How can a small helical protein settle onto a surface that mixes exposed aromatic rings with charged side chains? The rings invite burial, while the charges need either water or a suitable partner. That was the problem posed by this site on the very short patch repair endonuclease from Pseudomonadota. Nothing was tested in the laboratory: all structures and effects on binding were computed.

The target sequence was: MADIVDRKTRSRMMSGIKSKNTRPELVLRQALHAQGCRYRLHSRKLHGKPDLILPKYHAVIFVHGCFWHHHKDCRYATIPATRTEFWLKKFEANTVRDTTVNSTLLEAGWRVAIIWECTLRKSENITITVSLLTEWLRSSSATLEIGISESKVNAKNNLFK

The starting minibinder, 63 residues long, was: MDYKKILREYVASGMTFYQGRFKLLELLHEKYKEKAPSDDEQIEFLASVVEELNDVYDEMDAQ

Predicted complex (target, then binder):
Amino acid sequence: MADIVDRKTRSRMMSGIKSKNTRPELVLRQALHAQGCRYRLHSRKLHGKPDLILPKYHAVIFVHGCFWHHHKDCRYATIPATRTEFWLKKFEANTVRDTTVNSTLLEAGWRVAIIWECTLRKSENITITVSLLTEWLRSSSATLEIGISESKVNAKNNLFK
Amino acid sequence: MDYKKILREYVASGMTFYQGRFKLLELLHEKYKEKAPSDDEQIEFLASVVEELNDVYDEMDAQ
Repeated sequence: MADIVDRKTRSRMMSGIKSKNTRPELVLRQALHAQGCRYRLHSRKLHGKPDLILPKYHAVIFVHGCFWHHHKDCRYATIPATRTEFWLKKFEANTVRDTTVNSTLLEAGWRVAIIWECTLRKSENITITVSLLTEWLRSSSATLEIGISESKVNAKNNLFK
Repeated sequence: MDYKKILREYVASGMTFYQGRFKLLELLHEKYKEKAPSDDEQIEFLASVVEELNDVYDEMDAQ
């Protein structure tokens, strides 16, 4: 019942309220840099605040946490049993917002890539994901979505669902 | 703060991954609720913890 943490550990837990730097985003940025792809970070001026902006390719990249953005059919997109209705409502709101952001950016002429963090957890998958992303950057396709399906990295170039 | 270590300790004490995660999220929610600046900051923090705990899920699945 109260068998979890002592007071010092509990105090440290509260001090960690701030959001953490995402390791998967850093991994992707490093790999793009190694490929010579020039990008910009944290544009507050673009709708939806994409994680990476590549003006040369007129492209933006979102690195989506699979839990937070509720990645369809993903082992990491679970629904917590504690306060389940609260989480479901938040996931629905996030999904609606993500759809709206994507549509707005596409209508503004941007190419949009969604990279699910599940593709960035193992080094072999990171290599494949970066290859697919850089191939897409050099292509003319307007959209890209990279995720894990049946334990393998897969890419989709769907303009509309 | 090492949430993965805490969850591993719960699992070592006999909990499943989901039981340990449930316990940890309940604790963090209750403490965060009383001291958090806003609901949005609280939920984003809790979501970030869940993303981190998925490493423990992978460790157990690899058994």

The binder began with its third helix against the target's Phe67, Trp68, Tyr76 and Trp87. Its second helix ran past target Thr78 to Arg83, and its first met the target's amino-terminal region. Each round made an edit to the best design so far, the incumbent, and was judged against it.

## Round 1: Tyr10→Phe

Tyr10→Phe, in the binder's first helix, was predicted to be harmful. The tyrosine had rested against target Ile4, whereas the phenylalanine met target Met1 in a shifted pose. Farther off, binder Phe45 lost target Ile17, and binder Glu51 lost target Phe67. The hydroxyl may have helped seat the binder, although it had no evident hydrogen bond to the target.

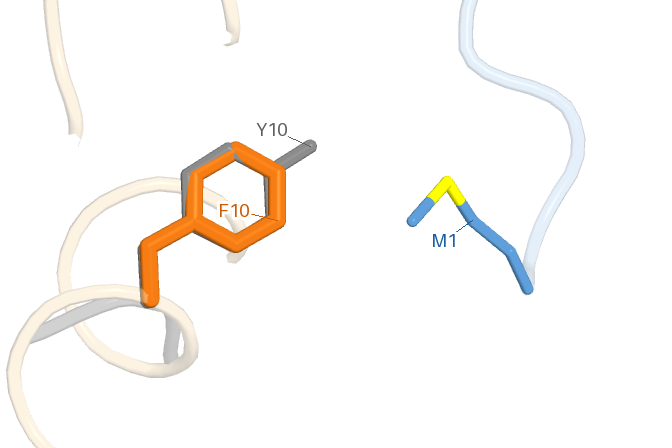
Tyr10→Phe beside target Met1, with the old binder laid onto the new pose, the old side chain gray, the new one orange and the target blue. Only one of the repeated predictions is pictured each time, with dashes for its possible hydrogen bonds; the text counts only contacts that most of the models share.

## Round 2: Glu52→Gln

The third-helix edit Glu52→Gln was predicted to be tolerated, but brought no gain and was not kept. Neither side chain held a steady contact with the target, which suggested that this negative charge was dispensable.

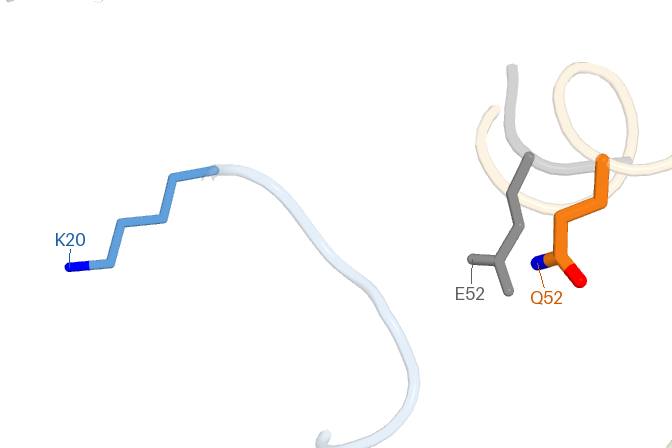
Glu52→Gln, shown with target Lys20.

## Round 3: Tyr3→Gly

In the first helix, Tyr3→Gly was predicted to be severely damaging. The tyrosine had lain against target Met13 and hydrogen-bonded to its backbone, and without it the binder could not be placed reliably. Glycine offers neither ring nor hydroxyl and tends to loosen helices, so several losses may have combined.

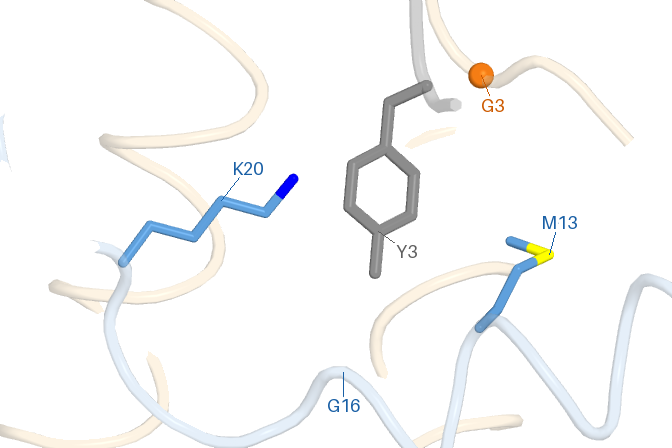
Tyr3→Gly laid onto the earlier pose, near target Met13, Gly16 and Lys20.

## Round 4: Ala47→Trp

The prediction for Ala47→Trp was a harmful one. This third-helix alanine had nestled among target Phe67, Trp68 and Trp87. Tryptophan touched target Gly65 and Trp68 instead, and the binder shifted, its Ile43 losing target Trp87. The indole was probably too large for a space that suited a methyl group.

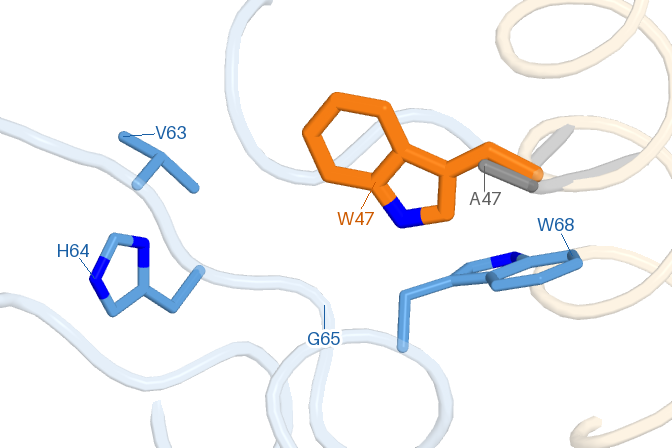
Ala47→Trp with target Val63, His64, Gly65 and Trp68, the old binder laid onto the new pose.

## Round 5: Glu52→Tyr

Glu52→Tyr was predicted to be very harmful. The glutamate had no lasting partner on the target, yet the tyrosine variant had no dependable pose. The contacts did not explain this, and tolerance of glutamine had been a poor guide to an aromatic ring.

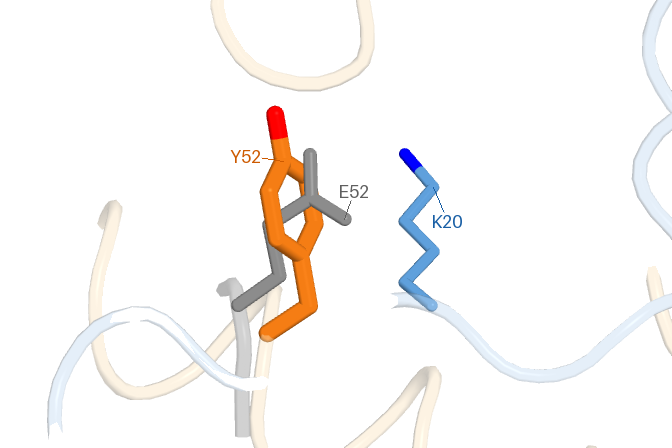
Glu52→Tyr laid onto the earlier pose, with target Lys20.

## Round 6: Asp58→Gly

Late in the third helix, Asp58→Gly was predicted to be highly damaging. The aspartate had leaned on target Tyr76, hydrogen-bonded to it and formed a salt bridge with target Arg121. Glycine only grazed the tyrosine, and the pose moved. The carboxylate seemed to anchor this end of the helix, though added flexibility may also have hurt.

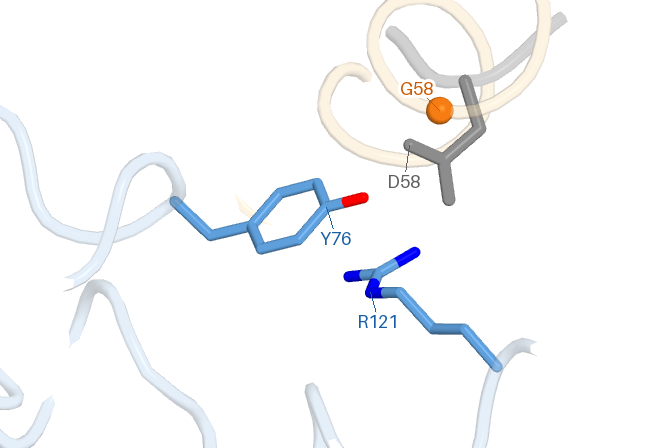
Asp58→Gly beside target Tyr76 and Arg121.

## Round 7: Ala47→Ile

Ala47→Ile was predicted to be damaging. Isoleucine kept the alanine's contacts with target Phe67 and Trp68 but not Trp87, and as the pose shifted, binder Glu44 and Phe45 lost their partners. With both larger residues faring worse, the likely reading was that the helix needed to approach closely here.

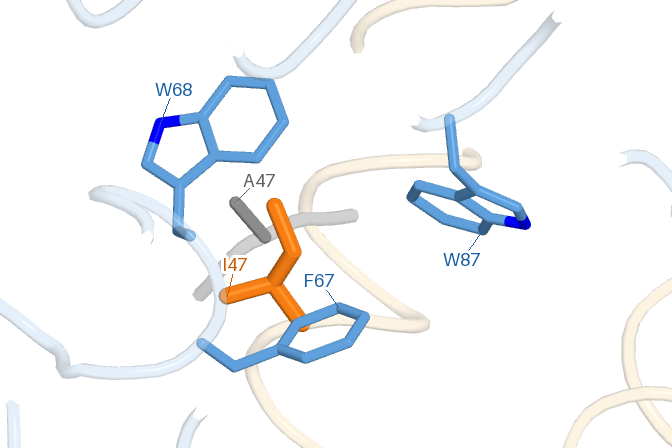
Ala47→Ile among target Phe67, Trp68 and Trp87.

## Round 8: Val50→Trp

A turn farther along, Val50→Trp was predicted to be strongly harmful. Valine had sat against target Phe67, and no trustworthy arrangement emerged for the tryptophan variant. Aromatic rings can pair well, but only given room, which was probably lacking.

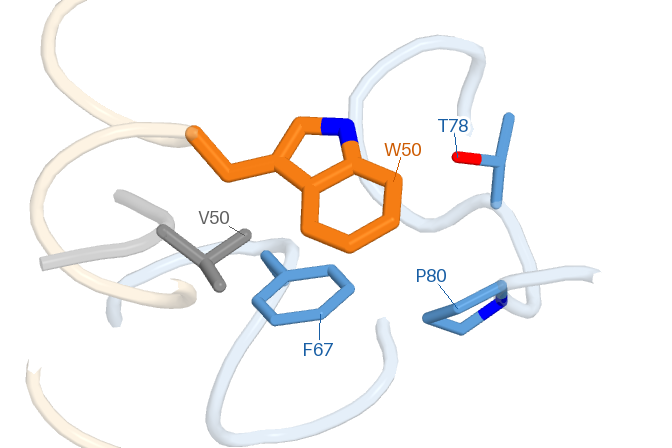
Val50→Trp with target Phe67, Thr78 and Pro80.

## Round 9: Glu51→His

Glu51→His came out as harmless in the prediction, leaving the incumbent in place. The glutamate had hydrogen-bonded to the backbone of target Cys66, Phe67 and Trp68, while lying near the like charge of target Glu117. In a different pose, histidine touched target Arg23 and Pro24 and hydrogen-bonded to Glu117 and Arg121. One set of interactions had apparently been traded for another of similar worth.

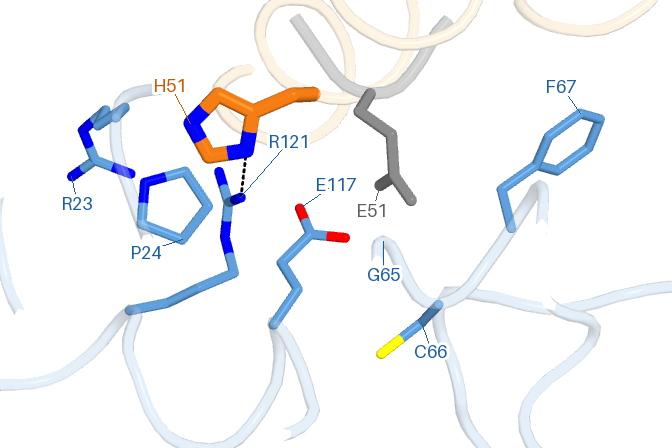
Glu51→His amid target residues including Arg23, Pro24, Phe67, Glu117 and Arg121.

## Round 10: Tyr3→Thr

Tyr3→Thr was predicted to be very damaging. The tyrosine's hold on target Met13 gave way to a binder with no reliable placement. Threonine has a hydroxyl, but on a much shorter side chain, so this result and the glycine one together suggested a need for the ring's reach and surface.

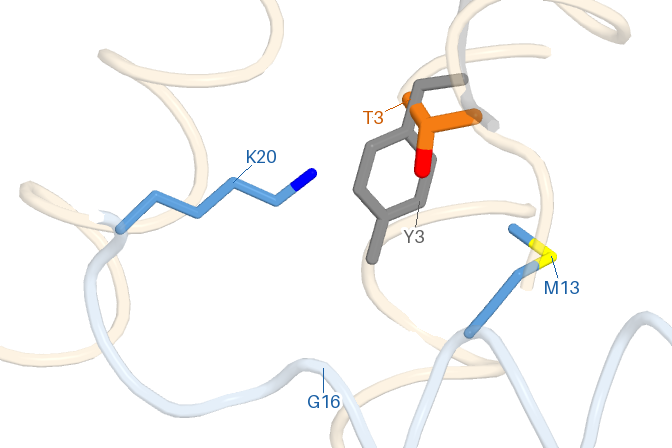
Tyr3→Thr laid onto the earlier pose, near target Met13, Gly16 and Lys20.

## Round 11: Lys31→Leu

In the second helix, Lys31→Leu was predicted to be harmful. Lysine had lain against target Arg10 and Met14, while leucine reached only Arg10, and binder Glu26 lost its hydrogen bond to target Thr82. Lysine's long hydrocarbon stem may have provided packing that a shorter, branched chain could not.

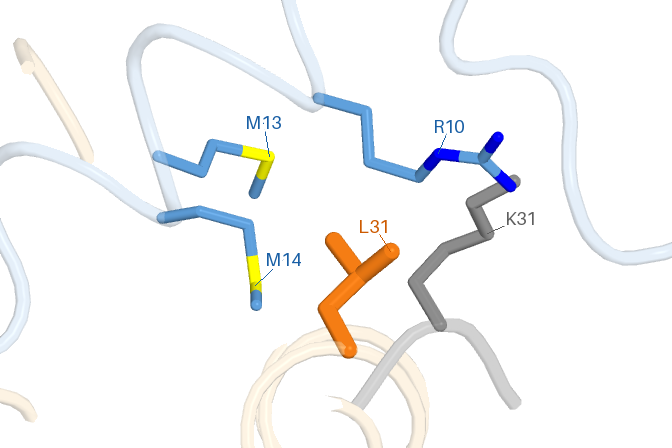
Lys31→Leu beside target Arg10, Met13 and Met14.

## Round 12: Phe22→Asp

Phe22→Asp, also in the second helix, was predicted to be advantageous, and the variant replaced the starting design as incumbent. The ring had rested on target Ala81 and Thr82. Aspartate met target Pro80 and hydrogen-bonded to the backbone of Ala81, and in the shifted pose binder Tyr18 bonded to the backbone of target Arg75. Loops often leave backbone amides exposed, which may be why a carboxylate suited this one.

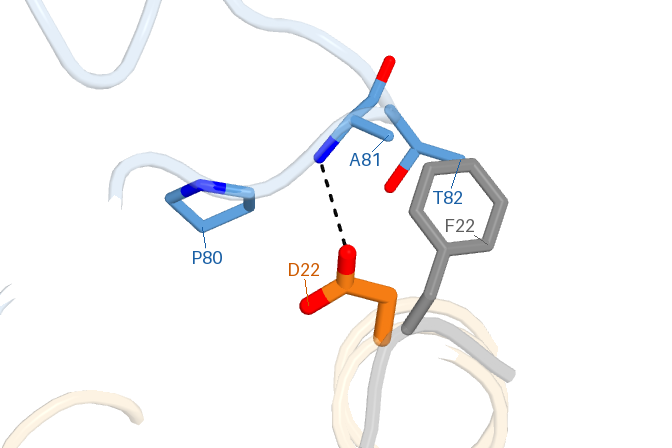
Phe22→Asp with target Pro80, Ala81 and Thr82, the old binder laid onto the new pose.

## Round 13: Arg21→Leu

Next door, Arg21→Leu was predicted to be damaging. Arginine had hydrogen-bonded to target Thr78, which leucine hardly reached. Binder Asp22 and Leu25 gained packing against the same loop, but this apparently did not repay the lost polar contact.

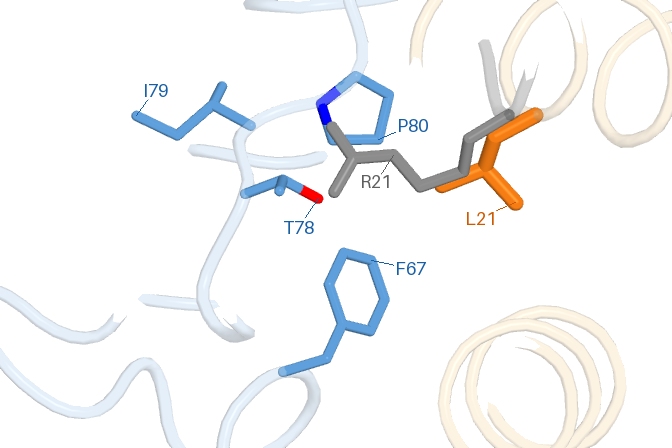
Arg21→Leu near target Phe67, Thr78, Ile79 and Pro80.

## Round 14: Pro37→Val

Pro37→Val, in the loop between the second and third helices, was predicted to be harmless and was not carried forward. Proline had merely brushed target Met13, and valine found no steady partner, so little seemed to depend on this side chain.

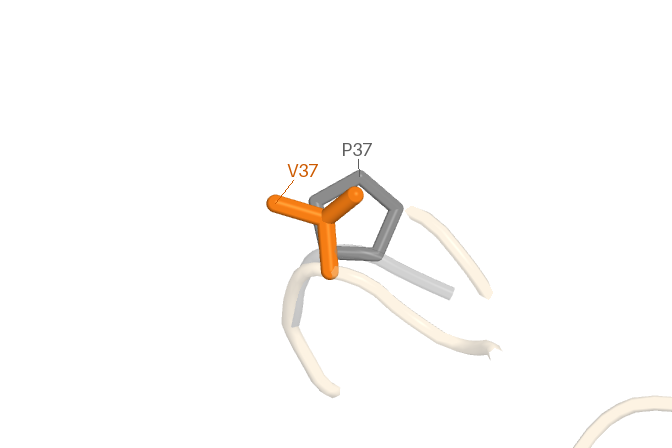
Pro37→Val, with the old binder laid onto the new pose and no target residue near enough to draw.

## Round 15: Asn54→Val

In the third helix, Asn54→Val was predicted to be tolerated, and the incumbent stood. Both residues lay against target Tyr76. A hydrogen bond from the binder's backbone to target Arg121 gave way to packing against that arginine, seemingly an even exchange.

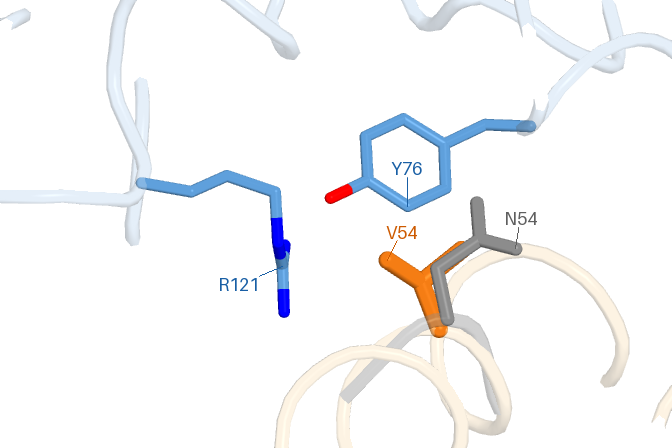
Asn54→Val beside target Tyr76 and Arg121.

## Round 16: Glu51→Met

Glu51→Met was predicted to be helpful and joined Asp22 in the incumbent. By this stage the glutamate no longer showed its earlier backbone hydrogen bonds, but it still sat near target Glu117. Methionine fitted against target Thr22, Pro24 and Glu117. Relief of repulsion probably contributed, yet histidine had also removed the negative charge without a gain, so methionine's flexible nonpolar chain or the changed background may have mattered too.

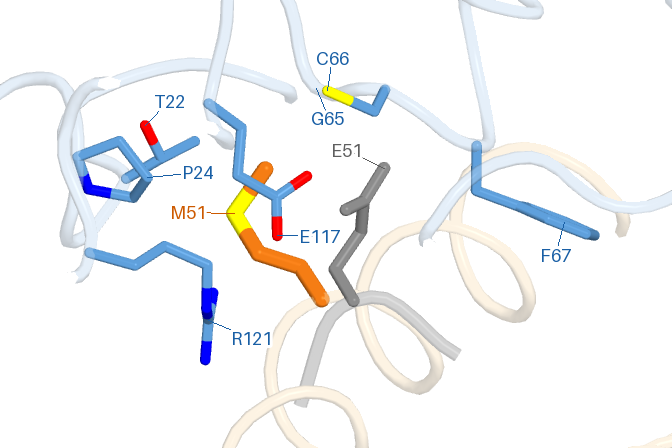
Glu51→Met amid target residues including Thr22, Pro24, Phe67 and Glu117.

## Round 17: Ile43→Phe

Early in the third helix, Ile43→Phe was predicted to be advantageous and was kept. Like isoleucine, phenylalanine contacted target Trp68, Trp87 and Lys90, but it reached Phe91 in place of Phe86. Binder Asp39 and Gln42 took up target Phe86, and binder Leu25 gained target Trp87. This part of the aromatic cluster appeared to have room for a ring.

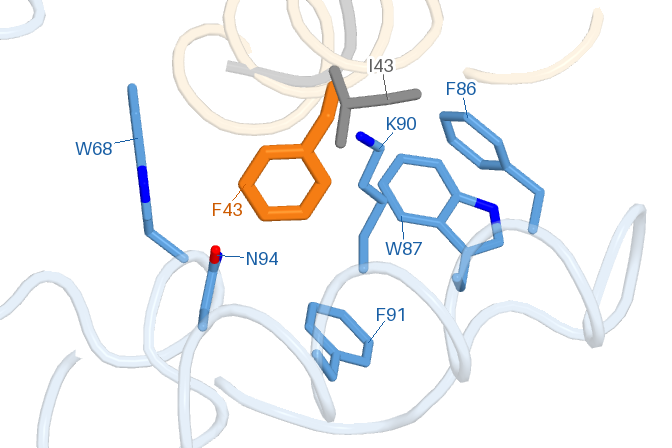
Ile43→Phe among target Trp68, Phe86, Trp87, Lys90, Phe91 and Asn94.

## Round 18: Asp40→Trp

Asp40→Trp was predicted to be tolerated, without displacing the incumbent. The aspartate's salt bridge to target Lys90 was replaced by packing against Lys90, Ala93 and Asn94. Binder Asp39 took over the bridge, which may have cushioned the change.

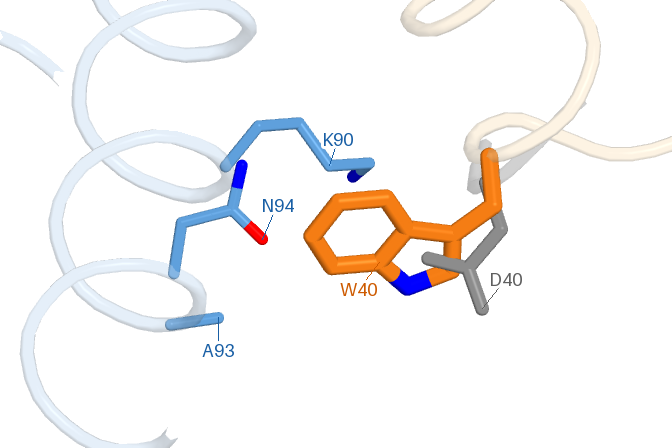
Asp40→Trp beside target Lys90, Ala93 and Asn94.

## What the predictions favored

The best design carried Phe22→Asp, Ile43→Phe and Glu51→Met, and was predicted to be far better than the start, with a confidently modelled interface.

Its sequence was: MDYKKILREYVASGMTFYQGRDKLLELLHEKYKEKAPSDDEQFEFLASVVMELNDVYDEMDAQ

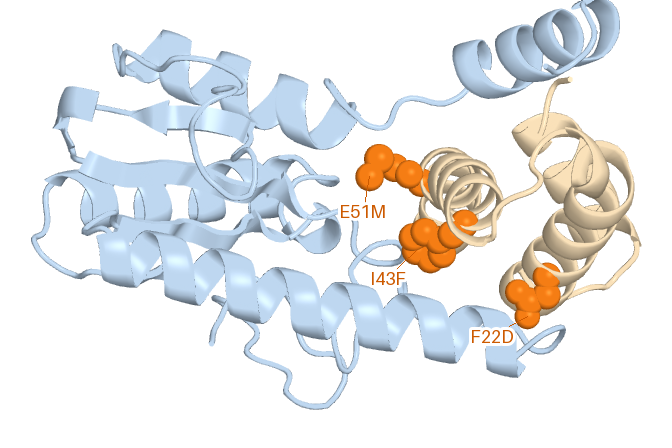
The whole final complex, with the target pale blue, the binder pale orange and the side chains from Phe22→Asp, Ile43→Phe and Glu51→Met as orange spheres.

The predictions favored a third helix whose nonpolar side chains matched the space available: a ring at binder position 43 among the target's aromatics, small Ala47 and compact Val50 against target Phe67, and methionine at 51 beside target Glu117. Around that core they favored polar partners, with binder Arg21 and Asp22 hydrogen-bonding to the target loop at Thr78 and Ala81, and binder Asp58 engaging target Tyr76 and Arg121. Binder Asp55 and Asp61 added salt bridges, though neither was edited.

The predictions went against extra bulk at binder positions 47 and 50, tyrosine at 52, and removal of the polar groups at 21 and 58. They also favored keeping binder Tyr3, Tyr10 and Lys31 in the starting design, although none of these was among the final interface contacts. Positions 37, 40 and 54 accepted the substitutions tried, without predicted benefit.